# Minibinder design against a Streptomyces abortive infection protein-like domain

The target was an abortive infection protein-like C-terminal domain-containing protein from Streptomyces, and the sequence used may cover just one of its domains. All structures described here were predicted by computer, and all outcomes came from assessing those modelled interfaces rather than from measurement.

Target sequence: MDETLHATYDKAVDAGASKAETAVDHLRAAFSEAYGIKPDPSAAYSRAVKAVEAVANPLFLPNAPEPTLGKVRDHLDQGRHKYEMVISDKTGAPADIDAVVARISLLWHGQRDRHEGGSTSAPVTQEVAETAVDTAAILVHWISSGSIRKK

Starting design: RRRRRRRRLFRFVMRVLLKLLDQGIIPLDLFLKLFQKLQSASQTGDPTFDDFIEVLRDDDDDDDDDDIEEVVEALKKFPADNKDFDFDDD

The starting design was a 90-residue minibinder with an arginine-rich N-terminus, a largely hydrophobic stretch after it, and an aspartate-rich second half. It had no well-defined position on the target. Each trial made one or two substitutions in the working design, meaning the best design up to that point, and was compared with it. Substitutions always refer to the binder, and target residues are labelled as such.

## The hydrophobic face of helices 1 and 2

Trial 1 made L21A in helix 1, which was predicted to be damaging. The binder could not be placed reliably with either leucine or alanine, so no particular contact explained the loss. The starting sequence remained the working design.

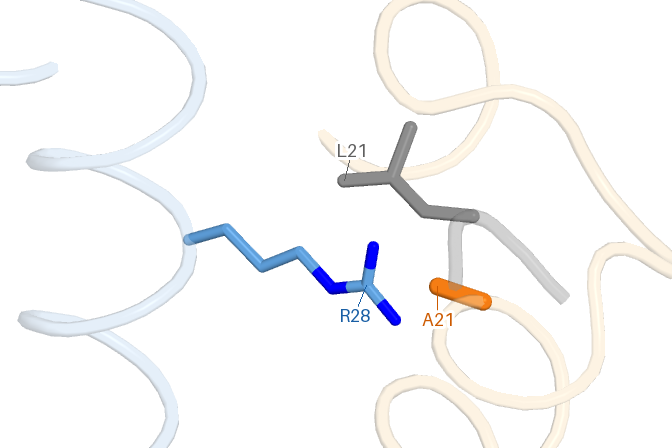
L21A near target R28, with the old side chain in gray, the new one in orange and the target in blue. Only one of the repeated predictions is pictured each time, with dashes for its possible hydrogen bonds; the text counts only contacts that most of the models share.

Trial 2 introduced L28F in helix 2, and predicted binding was stronger. The leucine version had no settled position, whereas the phenylalanine lay against target V24, L27 and R28. A broad aromatic ring can cover both aliphatic side chains and the hydrocarbon stem of an arginine, which may have given the binder an anchor. L28F was carried forward.

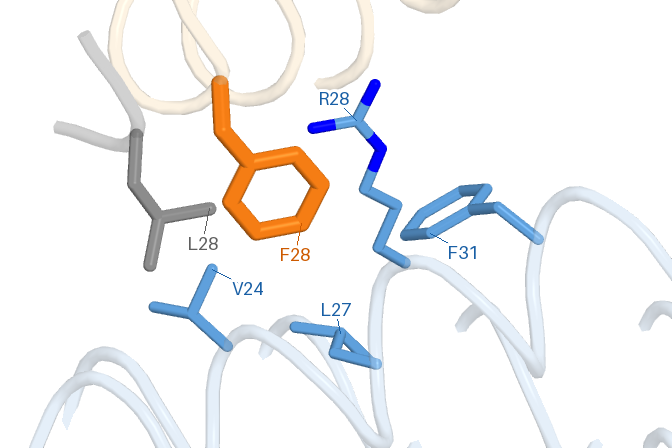
L28F with target V24, L27, R28 and F31.

In trial 3, F31K/L32Y in helix 2 gave a much poorer predicted binder. Binder F31 had rested against target F31, and binder L32 against target L27 and F31. After the change, the complex no longer had a dependable arrangement. Lysine brought a charge to a nonpolar patch, and tyrosine added bulk and a hydroxyl group. Either could have disrupted the fit, and the pair was discarded.

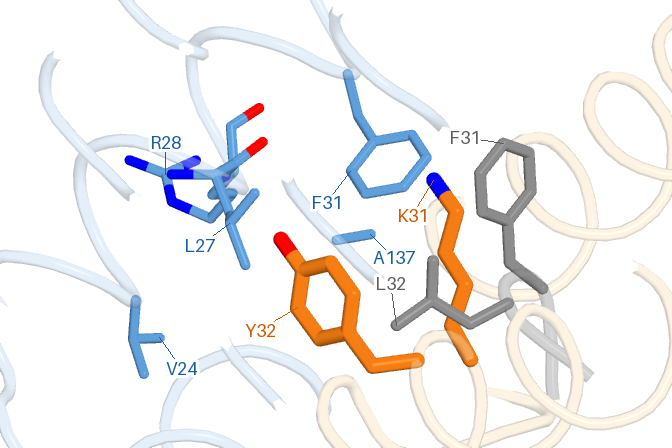
F31K/L32Y with target V24, L27, R28, F31 and A137.

Trial 4 combined L18V in helix 1 with F31V in helix 2, and the pair was predicted to be advantageous. Binder L18 had touched target F31, S32 and Y35, and valine kept the two aromatic partners. At binder position 31, valine made no consistent contact in this model, giving up the phenylalanine's contact with target F31.

The surrounding interface shifted too. Binder R15 met target Y35, binder F28 reached target F31, and binder Q36 formed a hydrogen bond to target H141. Meanwhile binder F10 left target Y35, and hydrogen bonds were lost from the binder L21 backbone to target R28 and from binder Q39 to target D134. Smaller side chains may have let the helices settle differently, although neither substitution could be credited alone. Both joined the working design.

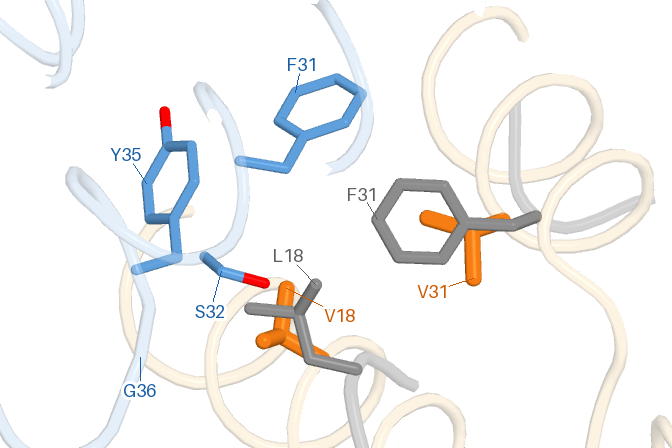
L18V/F31V with target F31, S32, Y35 and G36.

## Around target Y35, E130 and D134

Trial 5 tested F35R/Q39K in helix 2, and predicted binding was far weaker. Binder F35 had covered target F31, D134, A137 and I138. Arginine retained only the first two, adding a salt bridge to target D134. Lysine at position 39 also paired with that aspartate, in place of the glutamine's contact with target I138.

In helix 1, binder R7 lost its salt bridges to target E130 and D134 and gained one to target E127, while binder R11 no longer lay against target E130. Two new positive charges around a single aspartate may have displaced an arrangement that already suited the acidic patch. The working design stayed as it was.

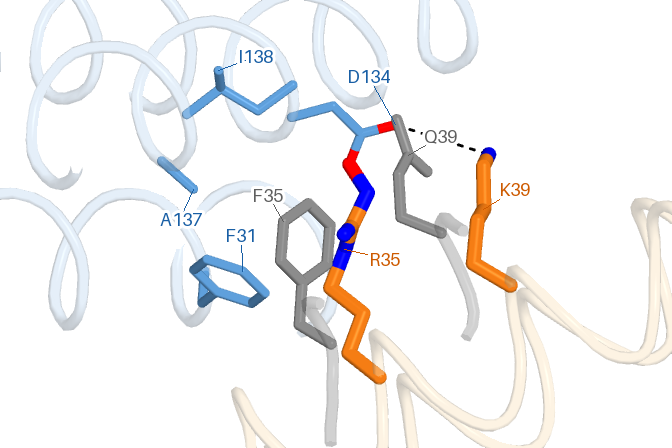
F35R/Q39K with target F31, D134, A137 and I138.

Trial 6 paired R7A in helix 1 with Q39L in helix 2, a combination predicted to be deleterious. Binder R7 had made a hydrogen bond to target Y35 and salt bridges to target E130 and D134, and alanine replaced none of them. Leucine at position 39 touched target I138 just as glutamine had, but without a polar end. The trial could not separate the loss of the arginine from the loss of the amide, and neither substitution was kept.

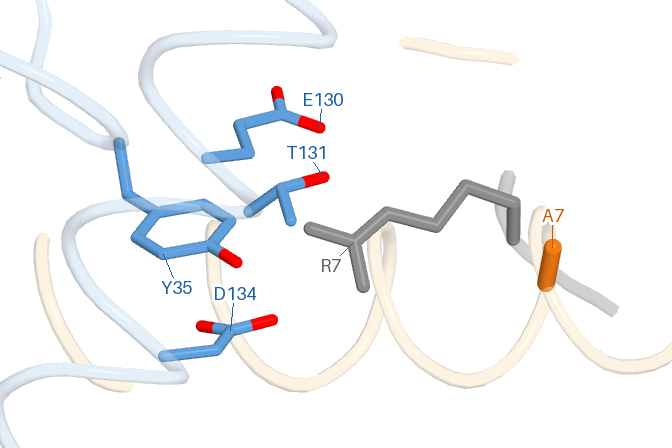
R7A with target Y35, E130, T131 and D134.

Trial 7 made R11Y in helix 1, which was predicted to be severely damaging. The arginine had lain along target Y35 and E130 and formed a salt bridge with the latter. Tyrosine touched both residues and also reached target Q126, but it could not supply the charge. This suggested that pairing with the glutamate mattered more here than covering extra surface, though a poor fit of the rigid ring could also have contributed. Binder R11 was retained.

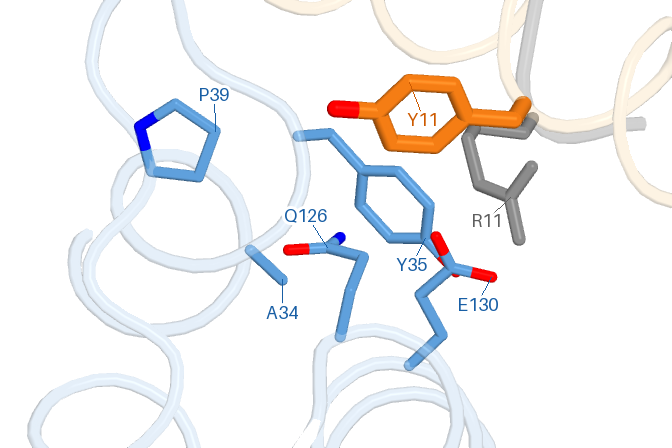
R11Y with target A34, Y35, P39, Q126 and E130.

In trial 8, R7L/L21R in helix 1 produced a far poorer predicted binder. Leucine at position 7 lost the arginine's hydrogen bond and both salt bridges, and found no stable partner of its own. At position 21, leucine had rested against target R28. The new arginine still did so, but placed two positive charges close together. Repulsion was a plausible cause, although the substitutions were not tested separately. The pair was dropped.

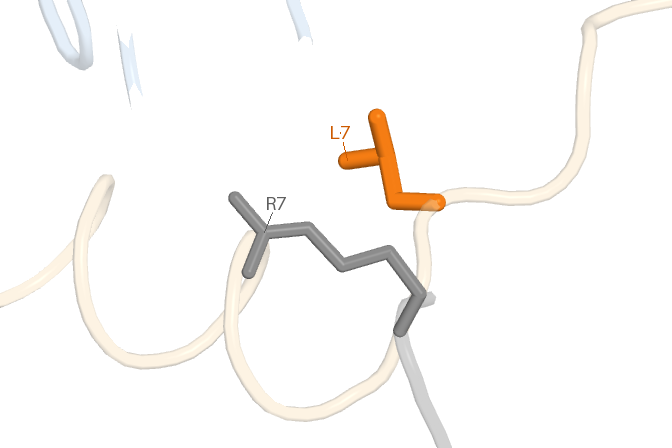
R7L, with the old binder overlaid on the new pose and no target residue near enough to draw.

Trial 9 introduced V18I/D22S in helix 1, and predicted binding was weaker. Isoleucine touched target F31 and Y35, as valine had, while serine lost the aspartate's glancing contact with target S32. Elsewhere, binder R15 came away from target Y35, and binder Q36 lost its contact and hydrogen bond with target H141. Both had been gained when position 18 shrank to valine in trial 4, so extra bulk there may have shifted the helices, but D22S could also have played a part. The working design was unchanged.

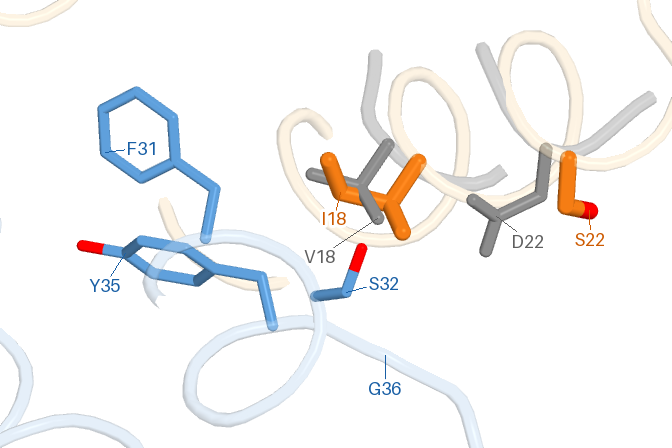
V18I/D22S with target F31, S32, Y35 and G36.

Trial 10 placed F35H in helix 2, and this was predicted to be beneficial. Histidine kept the phenylalanine's contacts with target F31 and D134, gave up target A137 and I138, and added a hydrogen bond to target D134. A compact polar ring seemed well suited to a spot between an aromatic residue and a carboxylate. Arginine had also engaged this aspartate in trial 5, but with a longer, charged side chain and a new lysine beside it. F35H was carried forward.

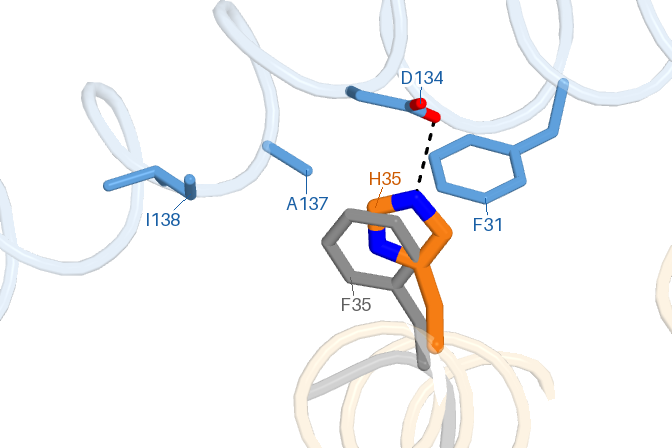
F35H with target F31, D134, A137 and I138.

## The helix surfaces and target H141

Trial 11 reversed a charge in helix 1 with R6E, which was predicted to be neutral. Neither arginine nor glutamate had a lasting contact with the target, which probably explained why the sign of the charge mattered so little. It was not adopted.

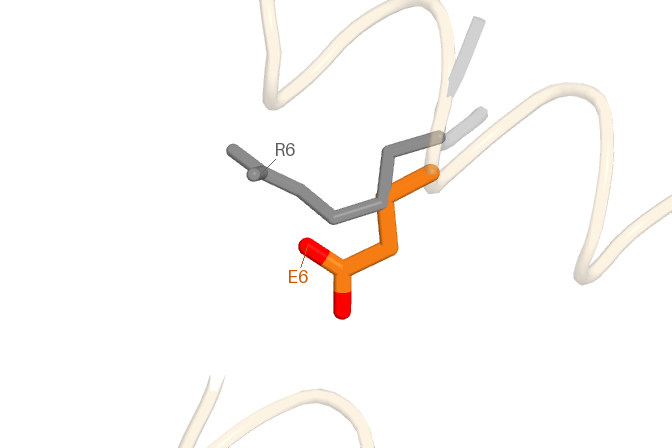
R6E, with no target residue close enough to be drawn.

Trial 12 combined Q36R in helix 2 with D51R in helix 3, giving a better predicted binder. In the working design at this stage, binder Q36 only grazed target H141. Arginine lay against the histidine and formed a hydrogen bond to it, perhaps helped by its longer reach. Position 51 had no regular target partner before or after. The contacts pointed toward Q36R, but an indirect effect of D51R could not be excluded, and both entered the working design.

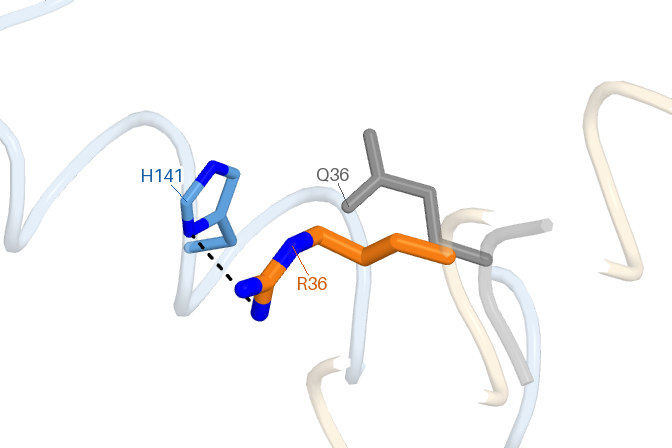
Q36R with target H141.

Trial 13 made R3Y near the start of helix 1, and predicted binding was essentially unchanged. Neither side chain engaged the target consistently, so the aromatic ring apparently found nothing to cover. The working design kept its arginine.

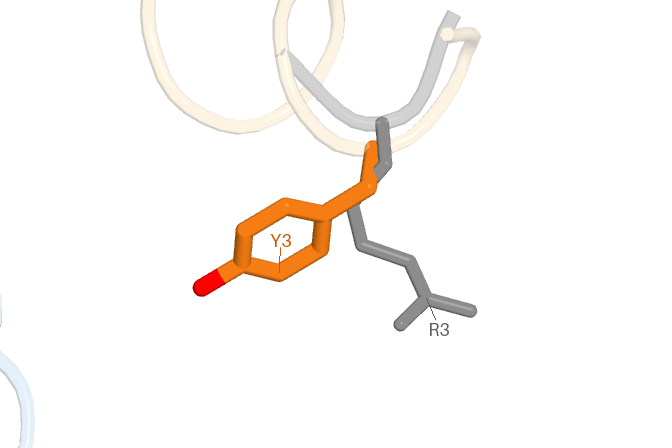
R3Y, with no target residue within drawing range.

In trial 14, Q43E in helix 2 was predicted to be tolerated, with no clear gain. Glutamine had no stable contact with the target, and the similarly sized but negatively charged glutamate made none either. The substitution was left out.

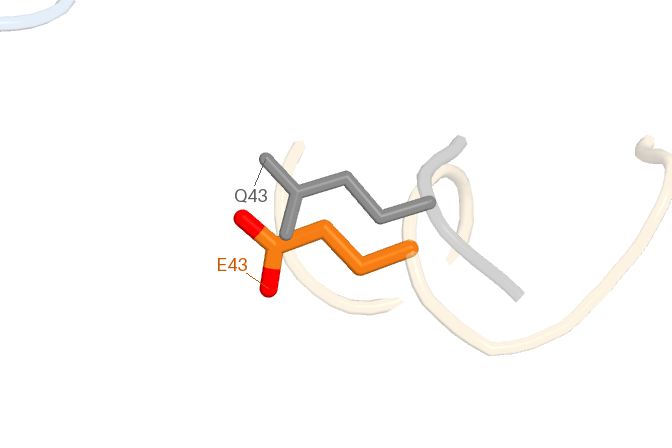
Q43E, with no target residue near enough to show.

Trial 15 tested K19S in helix 1, which was predicted to be neutral. Although next in sequence to binder V18, this position held no persistent target contact as lysine or serine. Its length and charge seemed to matter little, and the lysine stayed.

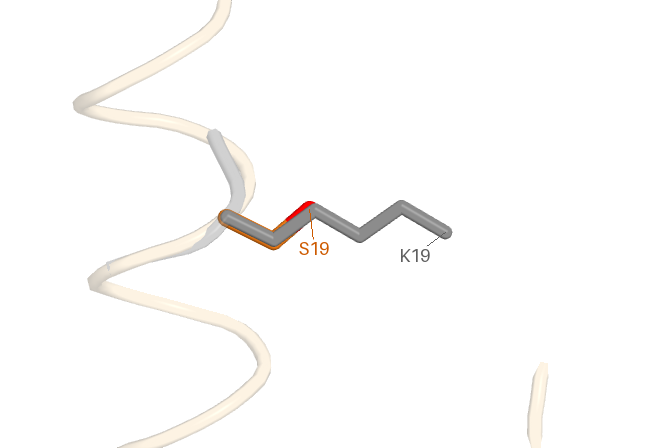
K19S, with no target residue close enough to appear.

## Contacts with target F31 and D134, and the C-terminal loop

Trial 16 made V31L in helix 2, and predicted binding stayed about the same. By now binder V31 touched target F31, and leucine did likewise, while binder F10 gained a contact with target D134. Either aliphatic side chain appeared adequate beside the target's ring, and valine was retained.

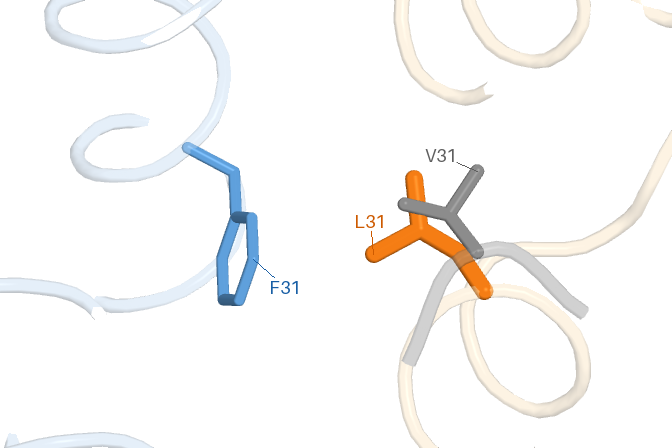
V31L with target F31.

Trial 17 introduced R7G in helix 1, which was predicted to be tolerated, leaving the design roughly level. Glycine gave up the hydrogen bond to target Y35 and the salt bridges to target E130 and D134, so the contacts did not explain the result. Those interactions apparently contributed little overall in this design. That cast doubt on position 7 as the cause of the losses in trials 6 and 8, although the working design had changed since then. R7G was not carried forward.

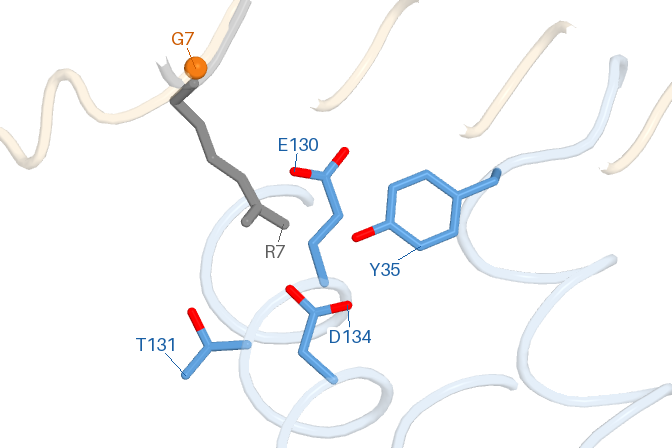
R7G with target Y35, E130, T131 and D134.

In trial 18, F85K in the binder's C-terminal loop was predicted to be neutral. Neither residue held a contact with the target. Binder F10 again came to touch target D134, with no evident benefit, and the substitution was not kept.

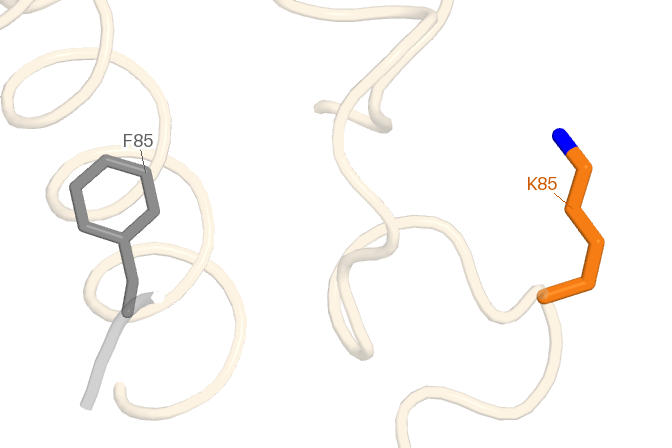
F85K, with the old binder superimposed on the new pose and no target residue near enough to draw.

## The assembled interface

The best design was the one from trial 12, carrying L18V/L28F/F31V/F35H/Q36R/D51R. It was a far better predicted binder than the start, and its modelled interface was well defined, with helices 1 and 2 supplying the contacts.

Final design: RRRRRRRRLFRFVMRVLVKLLDQGIIPFDLVLKLHRKLQSASQTGDPTFDRFIEVLRDDDDDDDDDDIEEVVEALKKFPADNKDFDFDDD

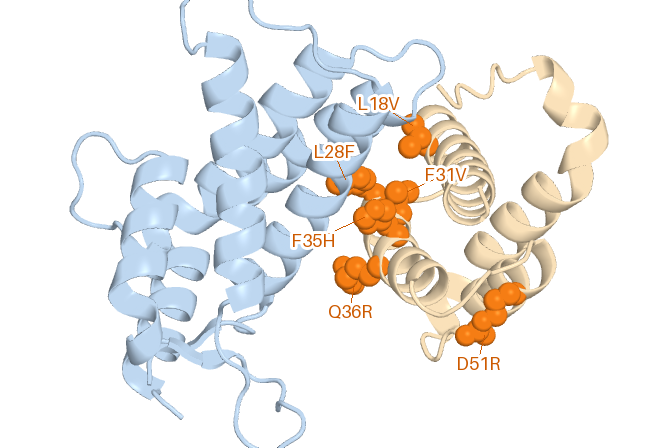
The whole final complex, with the target in pale blue, the binder in pale orange and the side chains that differ from the start as orange spheres.

## What the target wants from a binder

The predictions favored a nonpolar center built around target F31. An aromatic ring at binder position 28 covered target V24, L27, R28 and F31, and binder M14 and V18 met target F31 and Y35. Binder L32 and either valine or leucine at position 31 also lay against target F31, while binder L21 rested on target R28.

Around that center, the predictions favored specific polar partners. The best-supported were arginine at binder position 11 for target E130 and histidine at position 35 for target D134. Arginine at position 36 appeared to suit target H141, though it was tested only with D51R. Binder R15 and Q39 added contacts with target Y35 and D134, respectively. Binder R7 made salt bridges but could be replaced at no clear predicted cost, as could the residues at positions 3, 6, 19, 43 and 85.

The clearest change to avoid was trading the charge at binder position 11 for an aromatic ring. Paired substitutions also argued, less directly, against charge or polar bulk at positions 31 and 32, a positive charge beside target R28, two added positive charges crowding target D134, and a side chain larger than valine at position 18.